# Mutating a minibinder against an archease domain-containing protein

The target is an archease domain-containing protein from unclassified Candidatus Bathyarchaeota.

Target sequence: MTGYDYPPGGPPADLLVEGKGNTLGEAVANVALGMLNAITPLKGICEREIYTVNADGIDLPSLVFNLLDEILFLNDSEGMTAKSLTVEIDEGKFRASAVGRGERFSAKTHETGIAVKAVTYHMMKIERTIEGYRVLVVFDT

Starting binder sequence: SEEEKEYRKEWREVMRAAIELYKSTDDEELKERALALIRLLQAFAQKGYLVIKLYGIDLKKLTEEDIEKIAEIIKKEL

Here is the predicted structure of the unmutated complex.
Amino acid sequence: MTGYDYPPGGPPADLLVEGKGNTLGEAVANVALGMLNAITPLKGICEREIYTVNADGIDLPSLVFNLLDEILFLNDSEGMTAKSLTVEIDEGKFRASAVGRGERFSAKTHETGIAVKAVTYHMMKIERTIEGYRVLVVFDT
Amino acid sequence: SEEEKEYRKEWREVMRAAIELYKSTDDEELKERALALIRLLQAFAQKGYLVIKLYGIDLKKLTEEDIEKIAEIIKKEL
């Protein structure tokens, strides 16, 4: 059950990603990996660099949005990817930190997927389930 | 586009500063204005690539006047 998926039912022109995990941080990390996998399939990514991303929010939805936006921005601006991603969330303070392990995109070695333009609040869902946590995010493409 | 990346960077910097101010200030009026700016920035995010220009604003020391100026810029684009 832990991982990411692309469930049906999202807007036709956009990307709906579902992330599941035993913690909220793991579920959000899996949403981020689903986003990055859609941009550049992760199967071709090696863990050559380590980087850190931090985000704040005023509630859980804004925290999730801002963290995903930081990761997307780093991909857009520097080509940074993640083969693996660890996210720690302080739910009481609405703070998140992420450690990513990946490499910069290179057209010579990496596949091209779709363009993701923005994180959205549309259909965003953050749920505690019997099995852990489930997070849904729609990305504009 | 490189222009969209630069504008998105400004949005992110303003959002960070607004949240930091909201969480740290003891001034209730300033806290209320910071929250209003955060909610406006959230609405801006749903509208795509709107432009924010930060002329002469110190994001580490936001004042009420700075917040109003930023909000007016964003409202003009909405």

All structures and effects here come from comparing computer predictions, not from measurements.

## Step 1: R16P and Q46R

What happens when the starting binder takes R16P in helix 1 and Q46R in helix 2?

Prediction: The variant underperforms in silico, so the starting design remains the running best. Binder Arg16 originally forms a salt bridge with target Glu70, and binder Gln46 rests against target Tyr121. The variant cannot be placed reliably on the target. Proline removes the charge and tends to disrupt helices, a plausible cause, although Q46R may share the blame.

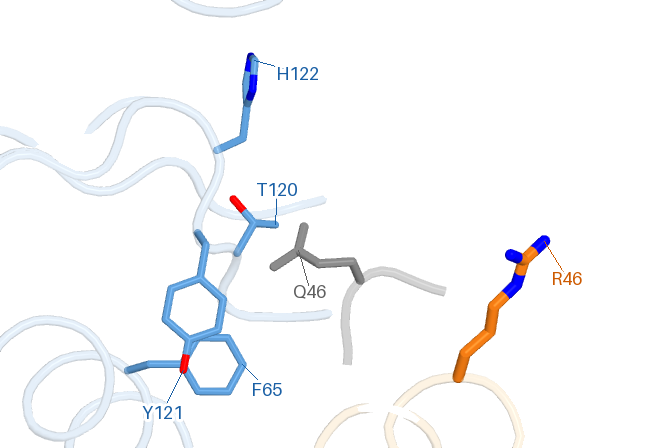
Q46R is overlaid on the earlier pose, with the old side chain gray, the new one orange, and target Phe65, Thr120, Tyr121 and His122 blue. The close-ups each come from a single predicted structure, whose polar contacts are dashed; the description keeps to bonds found in a majority of the models.

## Step 2: I19M and K23M

How do I19M and K23M, both in helix 1, affect the complex?

Prediction: This binder is expected to bind more weakly than the running best. Before the change, its Ile19 lies against target Asp56, Gly57 and Ile58, while its Lys23 pairs with Asp56 and hydrogen-bonds to the target backbone at Gly57 and Lys93. The new contacts are uncertain, but a methionine side chain cannot supply lysine's polar bonds, which may explain part of the loss.

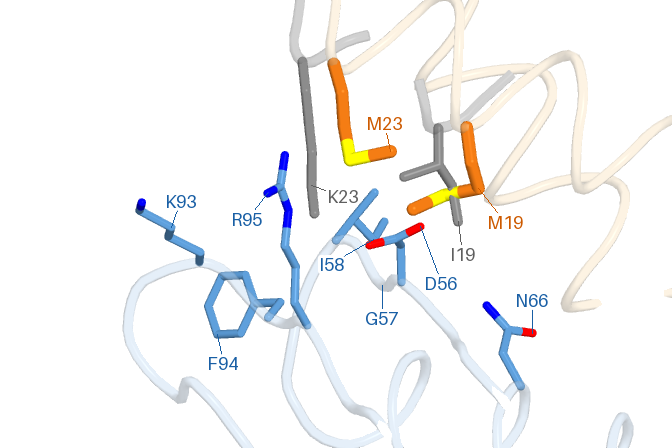
I19M and K23M are shown with target residues including Asp56, Gly57, Ile58 and Lys93.

## Step 3: R8W and K9R

What do the neighbouring helix 1 mutations R8W and K9R do?

Prediction: Together they are predicted to destabilize the complex, and both are dropped. In the running best, binder Arg8 makes a salt bridge with target Asp69, and binder Lys9 leans on target Phe73. No dependable arrangement emerges for the variant. K9R preserves charge whereas R8W trades it for a bulky ring, so tryptophan is the likelier, though unproven, cause.

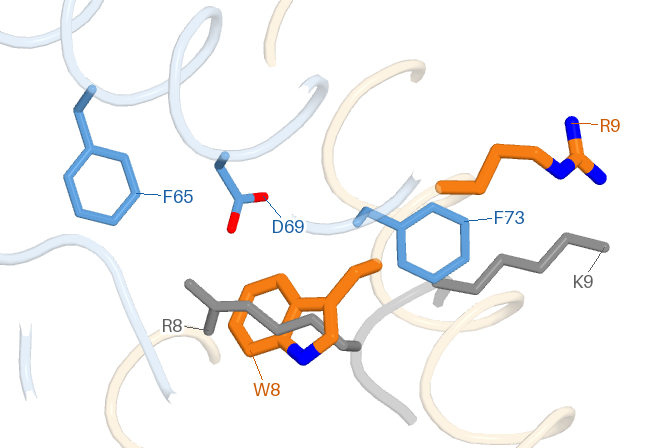
R8W and K9R are superimposed on the earlier pose beside target Phe65, Asp69 and Phe73.

## Step 4: K5N and A45M

How does the binder respond to K5N in helix 1 and A45M in helix 2?

Prediction: It is predicted to bind more tightly and becomes the running best. Binder Lys5 only grazes target Asp76, whereas the shorter Asn5 settles against target Phe73 and Ser77. Binder Met45 meets target Phe65 as alanine did, but offers more nonpolar surface. Elsewhere, binder Arg8 gains contact with Phe73 and a salt bridge to Asp76, while binder Trp11 leaves Phe65. Either mutation, or both, could supply the benefit.

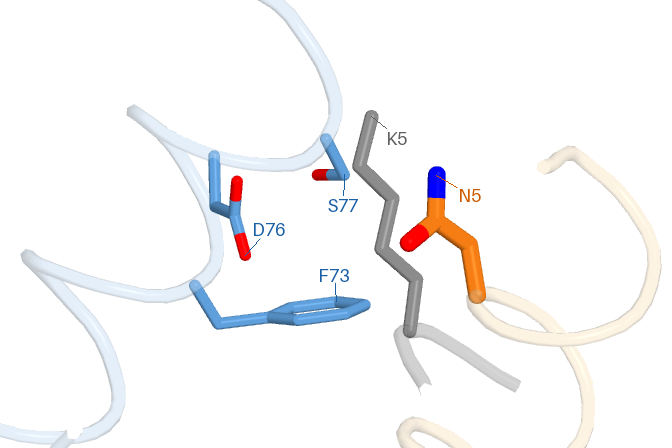
K5N is shown with target Phe73, Asp76 and Ser77.

## Step 5: R12E and M45F

What follows from combining R12E in helix 1 with M45F in helix 2?

Prediction: The pair underperforms the running best by a wide margin in silico. Binder Arg12 had paired with target Asp69 and touched target Phe73, with binder Met45 against target Phe65. The variant's placement is unresolved. Glutamate probably repels the target's acidic Asp69 and Glu70, though the rigid ring at binder position 45 could also contribute.

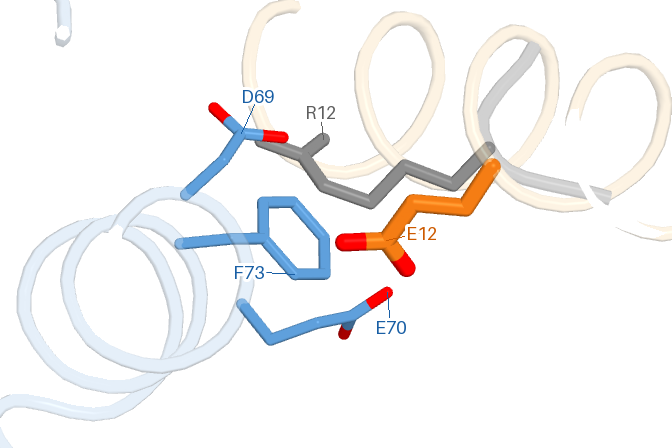
R12E is laid onto the earlier pose near target Asp69, Glu70 and Phe73.

## Step 6: R8M

What does R8M do by itself?

Prediction: The binder is modelled to bind more weakly, so it keeps Arg8. That arginine lies along target Phe73 and ends in a salbridge with target Asp76, while the methionine variant has no clear binding position. Methionine is also long and flexible but uncharged, suggesting that arginine's charged tip matters here.

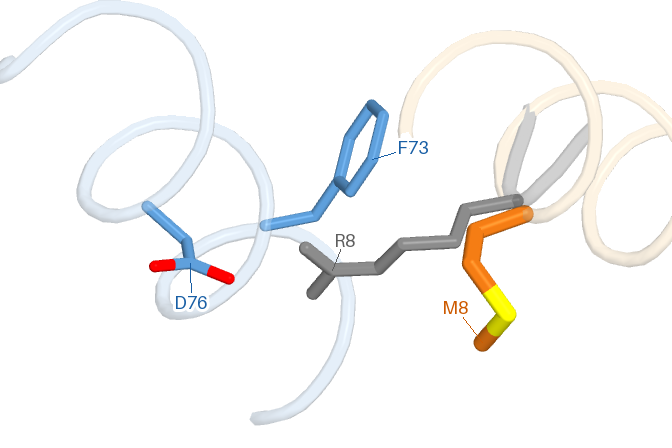
R8M appears beside target Phe73 and Asp76.

## Step 7: R12K

What comes of R12K, which exchanges one positive side chain for another?

Prediction: R12K is predicted to stabilize the complex and joins the running best. Like arginine, binder Lys12 pairs with target Asp69 and touches target Phe73. It adds a hydrogen bond to the Asp69 backbone, plus packing and a salt bridge with target Glu70. Binder Tyr49 gains a hydrogen bond to Asp69, although binder Lys23 loses its bridge to target Asp56. Lysine's compact charged end seems to fit this acidic patch better.

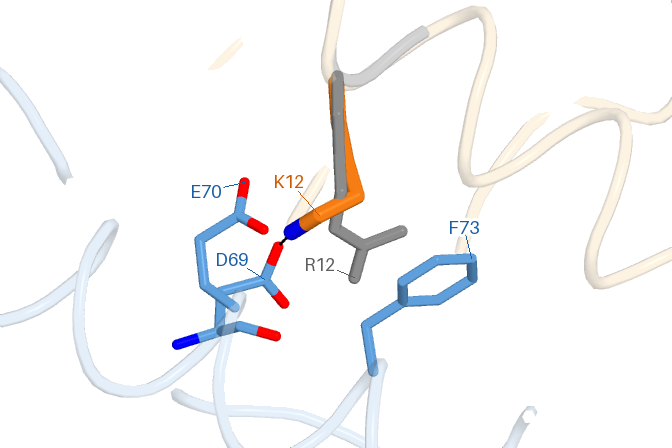
R12K is shown with target Asp69, Glu70 and Phe73.

## Step 8: K23Y

How does K23Y, late in helix 1, fare?

Prediction: The variant is expected to bind far more weakly and is set aside. Binder Lys23 hydrogen-bonds to the backbone of target Gly57 and Lys93, despite lying near the positive target Arg95. Tyrosine removes that like-charge pairing but keeps only the Gly57 bond, and binder Ile19 loses contact with Gly57. Lysine's backbone bonding apparently outweighs any repulsion.

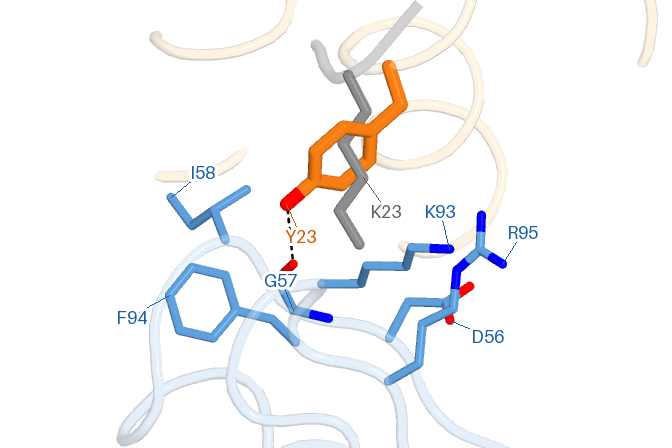
K23Y is drawn with target residues including Gly57, Lys93 and Arg95.

## Step 9: V51P

What is the effect of V51P in the loop after helix 2?

Prediction: It outperforms the running best in silico and is carried forward. Neither valine nor proline makes lasting contact with the target here, although binder Lys23 regains its salt bridge to target Asp56. Proline restricts backbone motion and may steady the loop, but the contacts do not establish a cause.

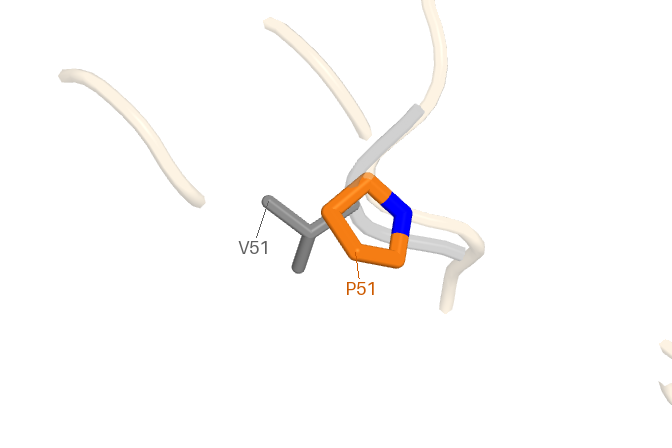
V51P is shown with no target residue close enough to draw.

## Step 10: R8E and Y22L

What happens with R8E and Y22L, toward opposite ends of helix 1?

Prediction: They are predicted to destabilize the complex severely, and neither is kept. In the running best, binder Arg8 engages target Phe73 and Asp76, and binder Tyr22 covers target Ile58. The variant finds no trustworthy fit. A negative charge near Asp76 is probably unfavorable, and leucine may cover Ile58 less well, but these effects cannot be separated.

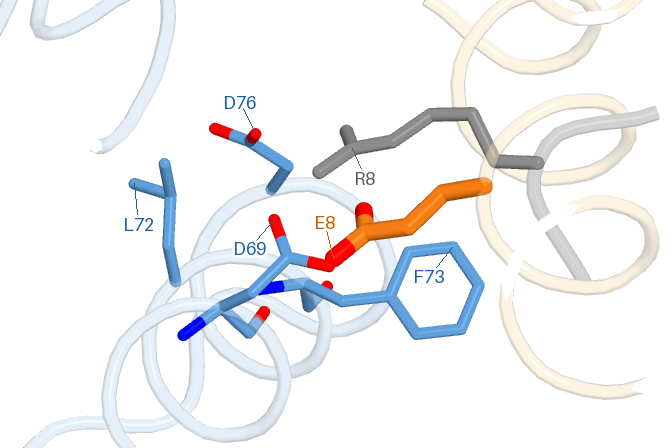
R8E is overlaid on the earlier pose with target Asp69, Leu72, Phe73 and Asp76.

## Step 11: L50P and A71L

How do L50P, in the loop beside binder Pro51, and A71L, in helix 3, change things?

Prediction: The binder is computed to bind more tightly, and both mutations enter the running best. Neither position consistently touches the target, before or after. Binder Tyr49 now presses against target Asp69, while binder Lys23 loses its bridge to target Asp56 and binder Gln46 loses its packing against target Tyr121. Proline might position Tyr49, or leucine might support the fold, but both explanations are indirect.

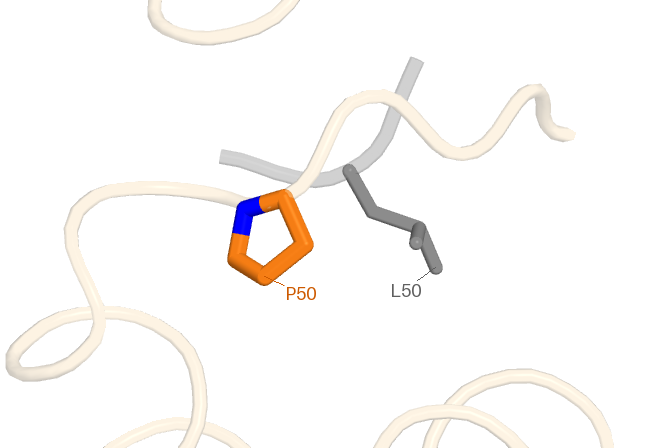
L50P is shown with no target residue within drawing range.

## Step 12: K12L

What does K12L do in the middle of helix 1?

Prediction: It greatly underperforms in silico, so lysine stays. Binder Leu12 still touches target Phe73 but gives up the salt bridges to target Asp69 and Glu70 and the hydrogen bond to the Asp69 backbone. Binder Tyr49 also loses its packing against Asp69, while binder Lys23 pairs with target Asp56 again. Nonpolar contact alone appears insufficient at this position.

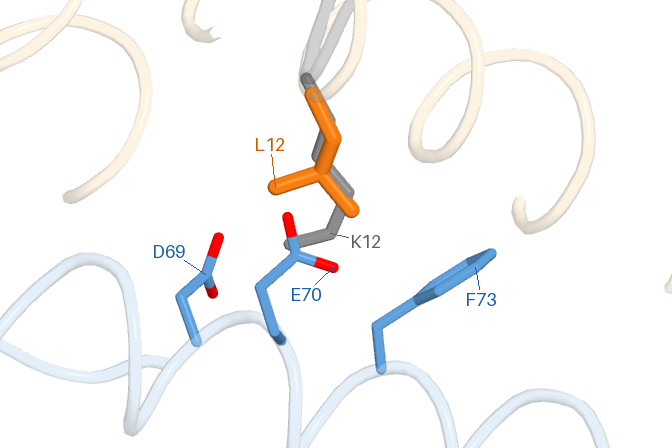
K12L appears with target Asp69, Glu70 and Phe73.

## Step 13: Q42Y and Q46W

What happens when Q42Y and Q46W put aromatic rings on helix 2?

Prediction: This variant is predicted to bind much more weakly than the running best. Binder Gln42 touches and hydrogen-bonds to target Tyr121, while binder Gln46 bonds to that residue's backbone and contacts target Phe65 and Thr120. The new Tyr42 reaches target Ser62, Phe65 and Tyr121 and bonds to target Asn66, but Trp46 retains only Thr120.

The hydrogen bonds to Tyr121 disappear, binder Met45 leaves Phe65, and binder Lys12 and Tyr49 lose some of their contact with target Asp69. The rings may therefore crowd neighbouring side chains out of place.

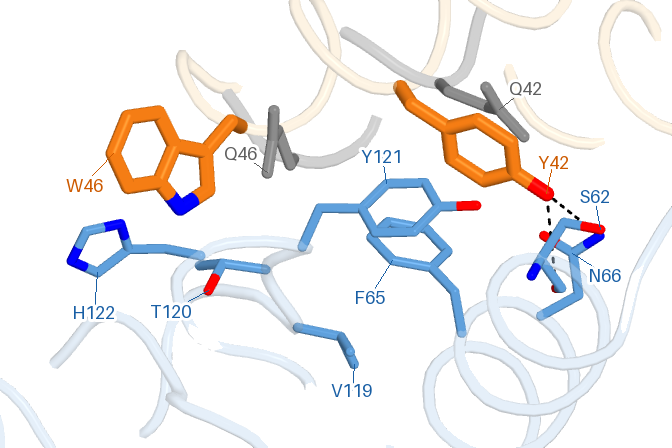
Q42Y and Q46W are shown with target residues including Phe65, Asn66, Thr120 and Tyr121.

## Step 14: K12I

How does K12I compare with the running best?

Prediction: It is expected to destabilize the complex sharply and is discarded. Isoleucine cannot reproduce the salt bridges from binder Lys12 to target Asp69 and Glu70, and the variant's binding geometry is uncertain. Together with the arginine, glutamate and leucine variants, this points to a need for positive charge here.

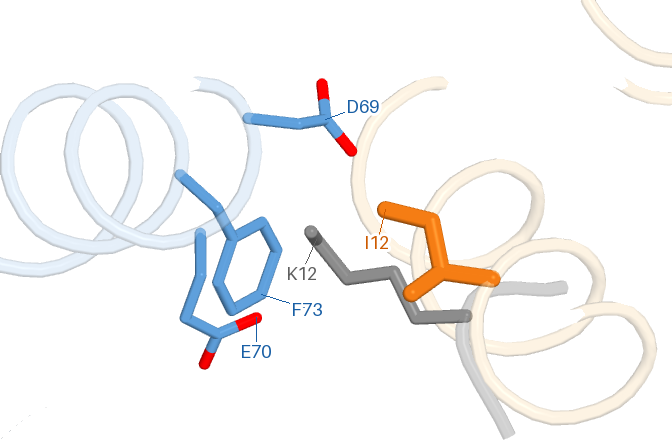
K12I is drawn beside target Asp69, Glu70 and Phe73.

## Step 15: R16L and I38F

What results from R16L in helix 1 together with I38F in helix 2?

Prediction: In silico, the combination heavily underperforms the running best. Binder Leu16 merely brushes target Asp56, where arginine had paired with target Glu70. Binder Phe38 keeps isoleucine's contact with target Ile58 and adds target Ser62.

Other contacts shift too: binder Arg8 switches from target Asp76 to Asp69, binder Gln42 bonds to target Asn66, binder Asn5 leaves target Ser77, and binder Lys12 loses its backbone bond. Losing the Arg16 salt bridge is a plausible cause, but neither mutation is tested alone.

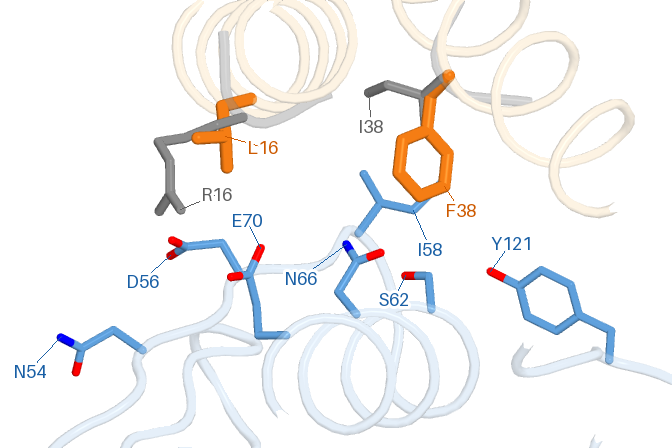
R16L and I38F appear with target residues including Asp56, Ile58, Ser62 and Glu70.

## Step 16: Y49F

What changes when Y49F removes a hydroxyl group from the binder's loop?

Prediction: The binder is predicted to bind more weakly, so tyrosine is retained. Binder Tyr49 touches and hydrogen-bonds to target Asp69, whereas phenylalanine has no persistent partner on the target. Binder Lys12 also loses its bond to the Asp69 backbone. New links from binder Arg8 to Asp69, and from binder Lys23 to target Asp56 and Phe94, do not compensate. The hydroxyl probably holds the ring at the interface.

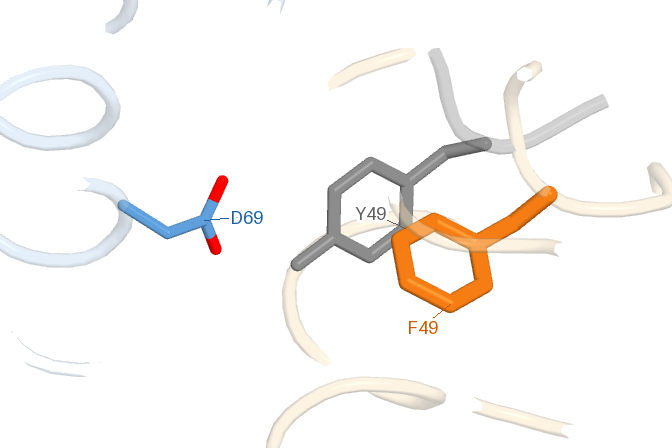
Y49F is shown next to target Asp69.

## Step 17: K9L

How does K9L in helix 1 affect the design?

Prediction: Much weaker binding is predicted, and the running best is unchanged. Lysine and leucine both rest on target Phe73, and the only contact lost is the packing of binder Tyr49 against target Asp69. The contacts do not readily explain so large a drop. Lysine's charge may help at longer range near this acidic target helix.

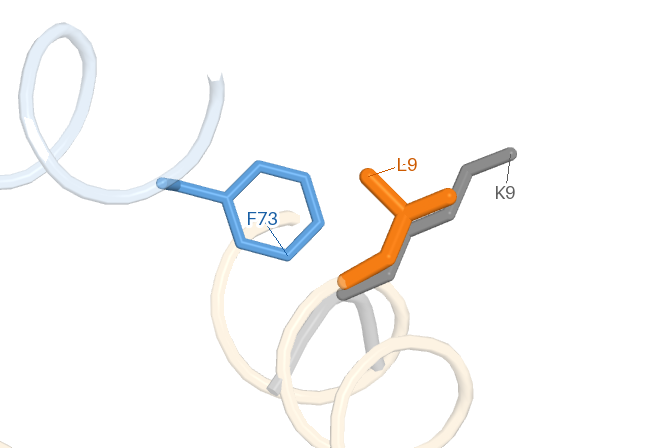
K9L is shown beside target Phe73.

## The design with K5N, R12K, A45M, L50P, V51P and A71L

The best design overall is the one reached in step 11. It far outperforms the starting binder in silico, and its interface is predicted with confidence.

Final binder sequence: SEEENEYRKEWKEVMRAAIELYKSTDDEELKERALALIRLLQAFMQKGYPPIKLYGIDLKKLTEEDIEKILEIIKKEL

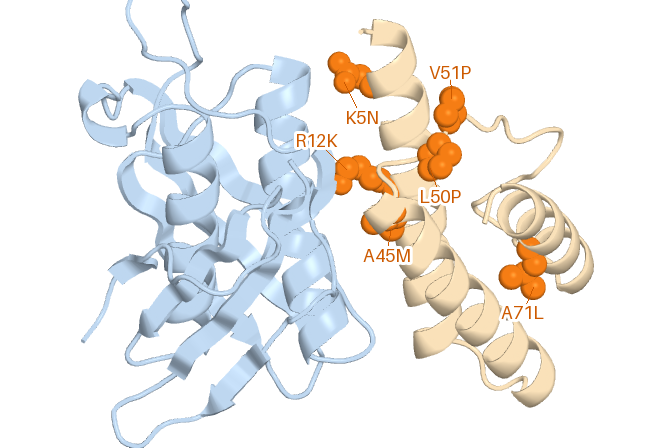
The whole final complex is shown with the target pale blue, the binder pale orange, and side chains that differ from the start as orange spheres.

## What this target wants from a binder

The predictions favor positive side chains along binder helix 1, facing target Asp69, Glu70 and Asp76. Binder Lys12 has the clearest support, followed by Arg8, while the case for Arg16 rests on paired mutations. The binder's Asn5, Arg8, Lys9 and Lys12 also gather around target Phe73. Farther along, binder Ile19, Tyr22 and Ile38 offer nonpolar surface to target Ile58, and binder Lys23 bonds to the target backbone.

On helix 2 and the following loop, the favored arrangement has binder Met45 against target Phe65, binder Gln42 and Gln46 hydrogen-bonding to target Tyr121, and the hydroxyl of binder Tyr49 reaching target Asp69. Binder Pro51, and Pro50 with Leu71, appear to help indirectly.

The predictions disfavor nonpolar or acidic replacements for the binder's positive interface residues, tyrosine at its position 23, phenylalanine at 49, and large rings at 42 and 46 together. Extra bulk or nonpolar contact does not appear to repay the loss of a well-placed charge or hydrogen bond.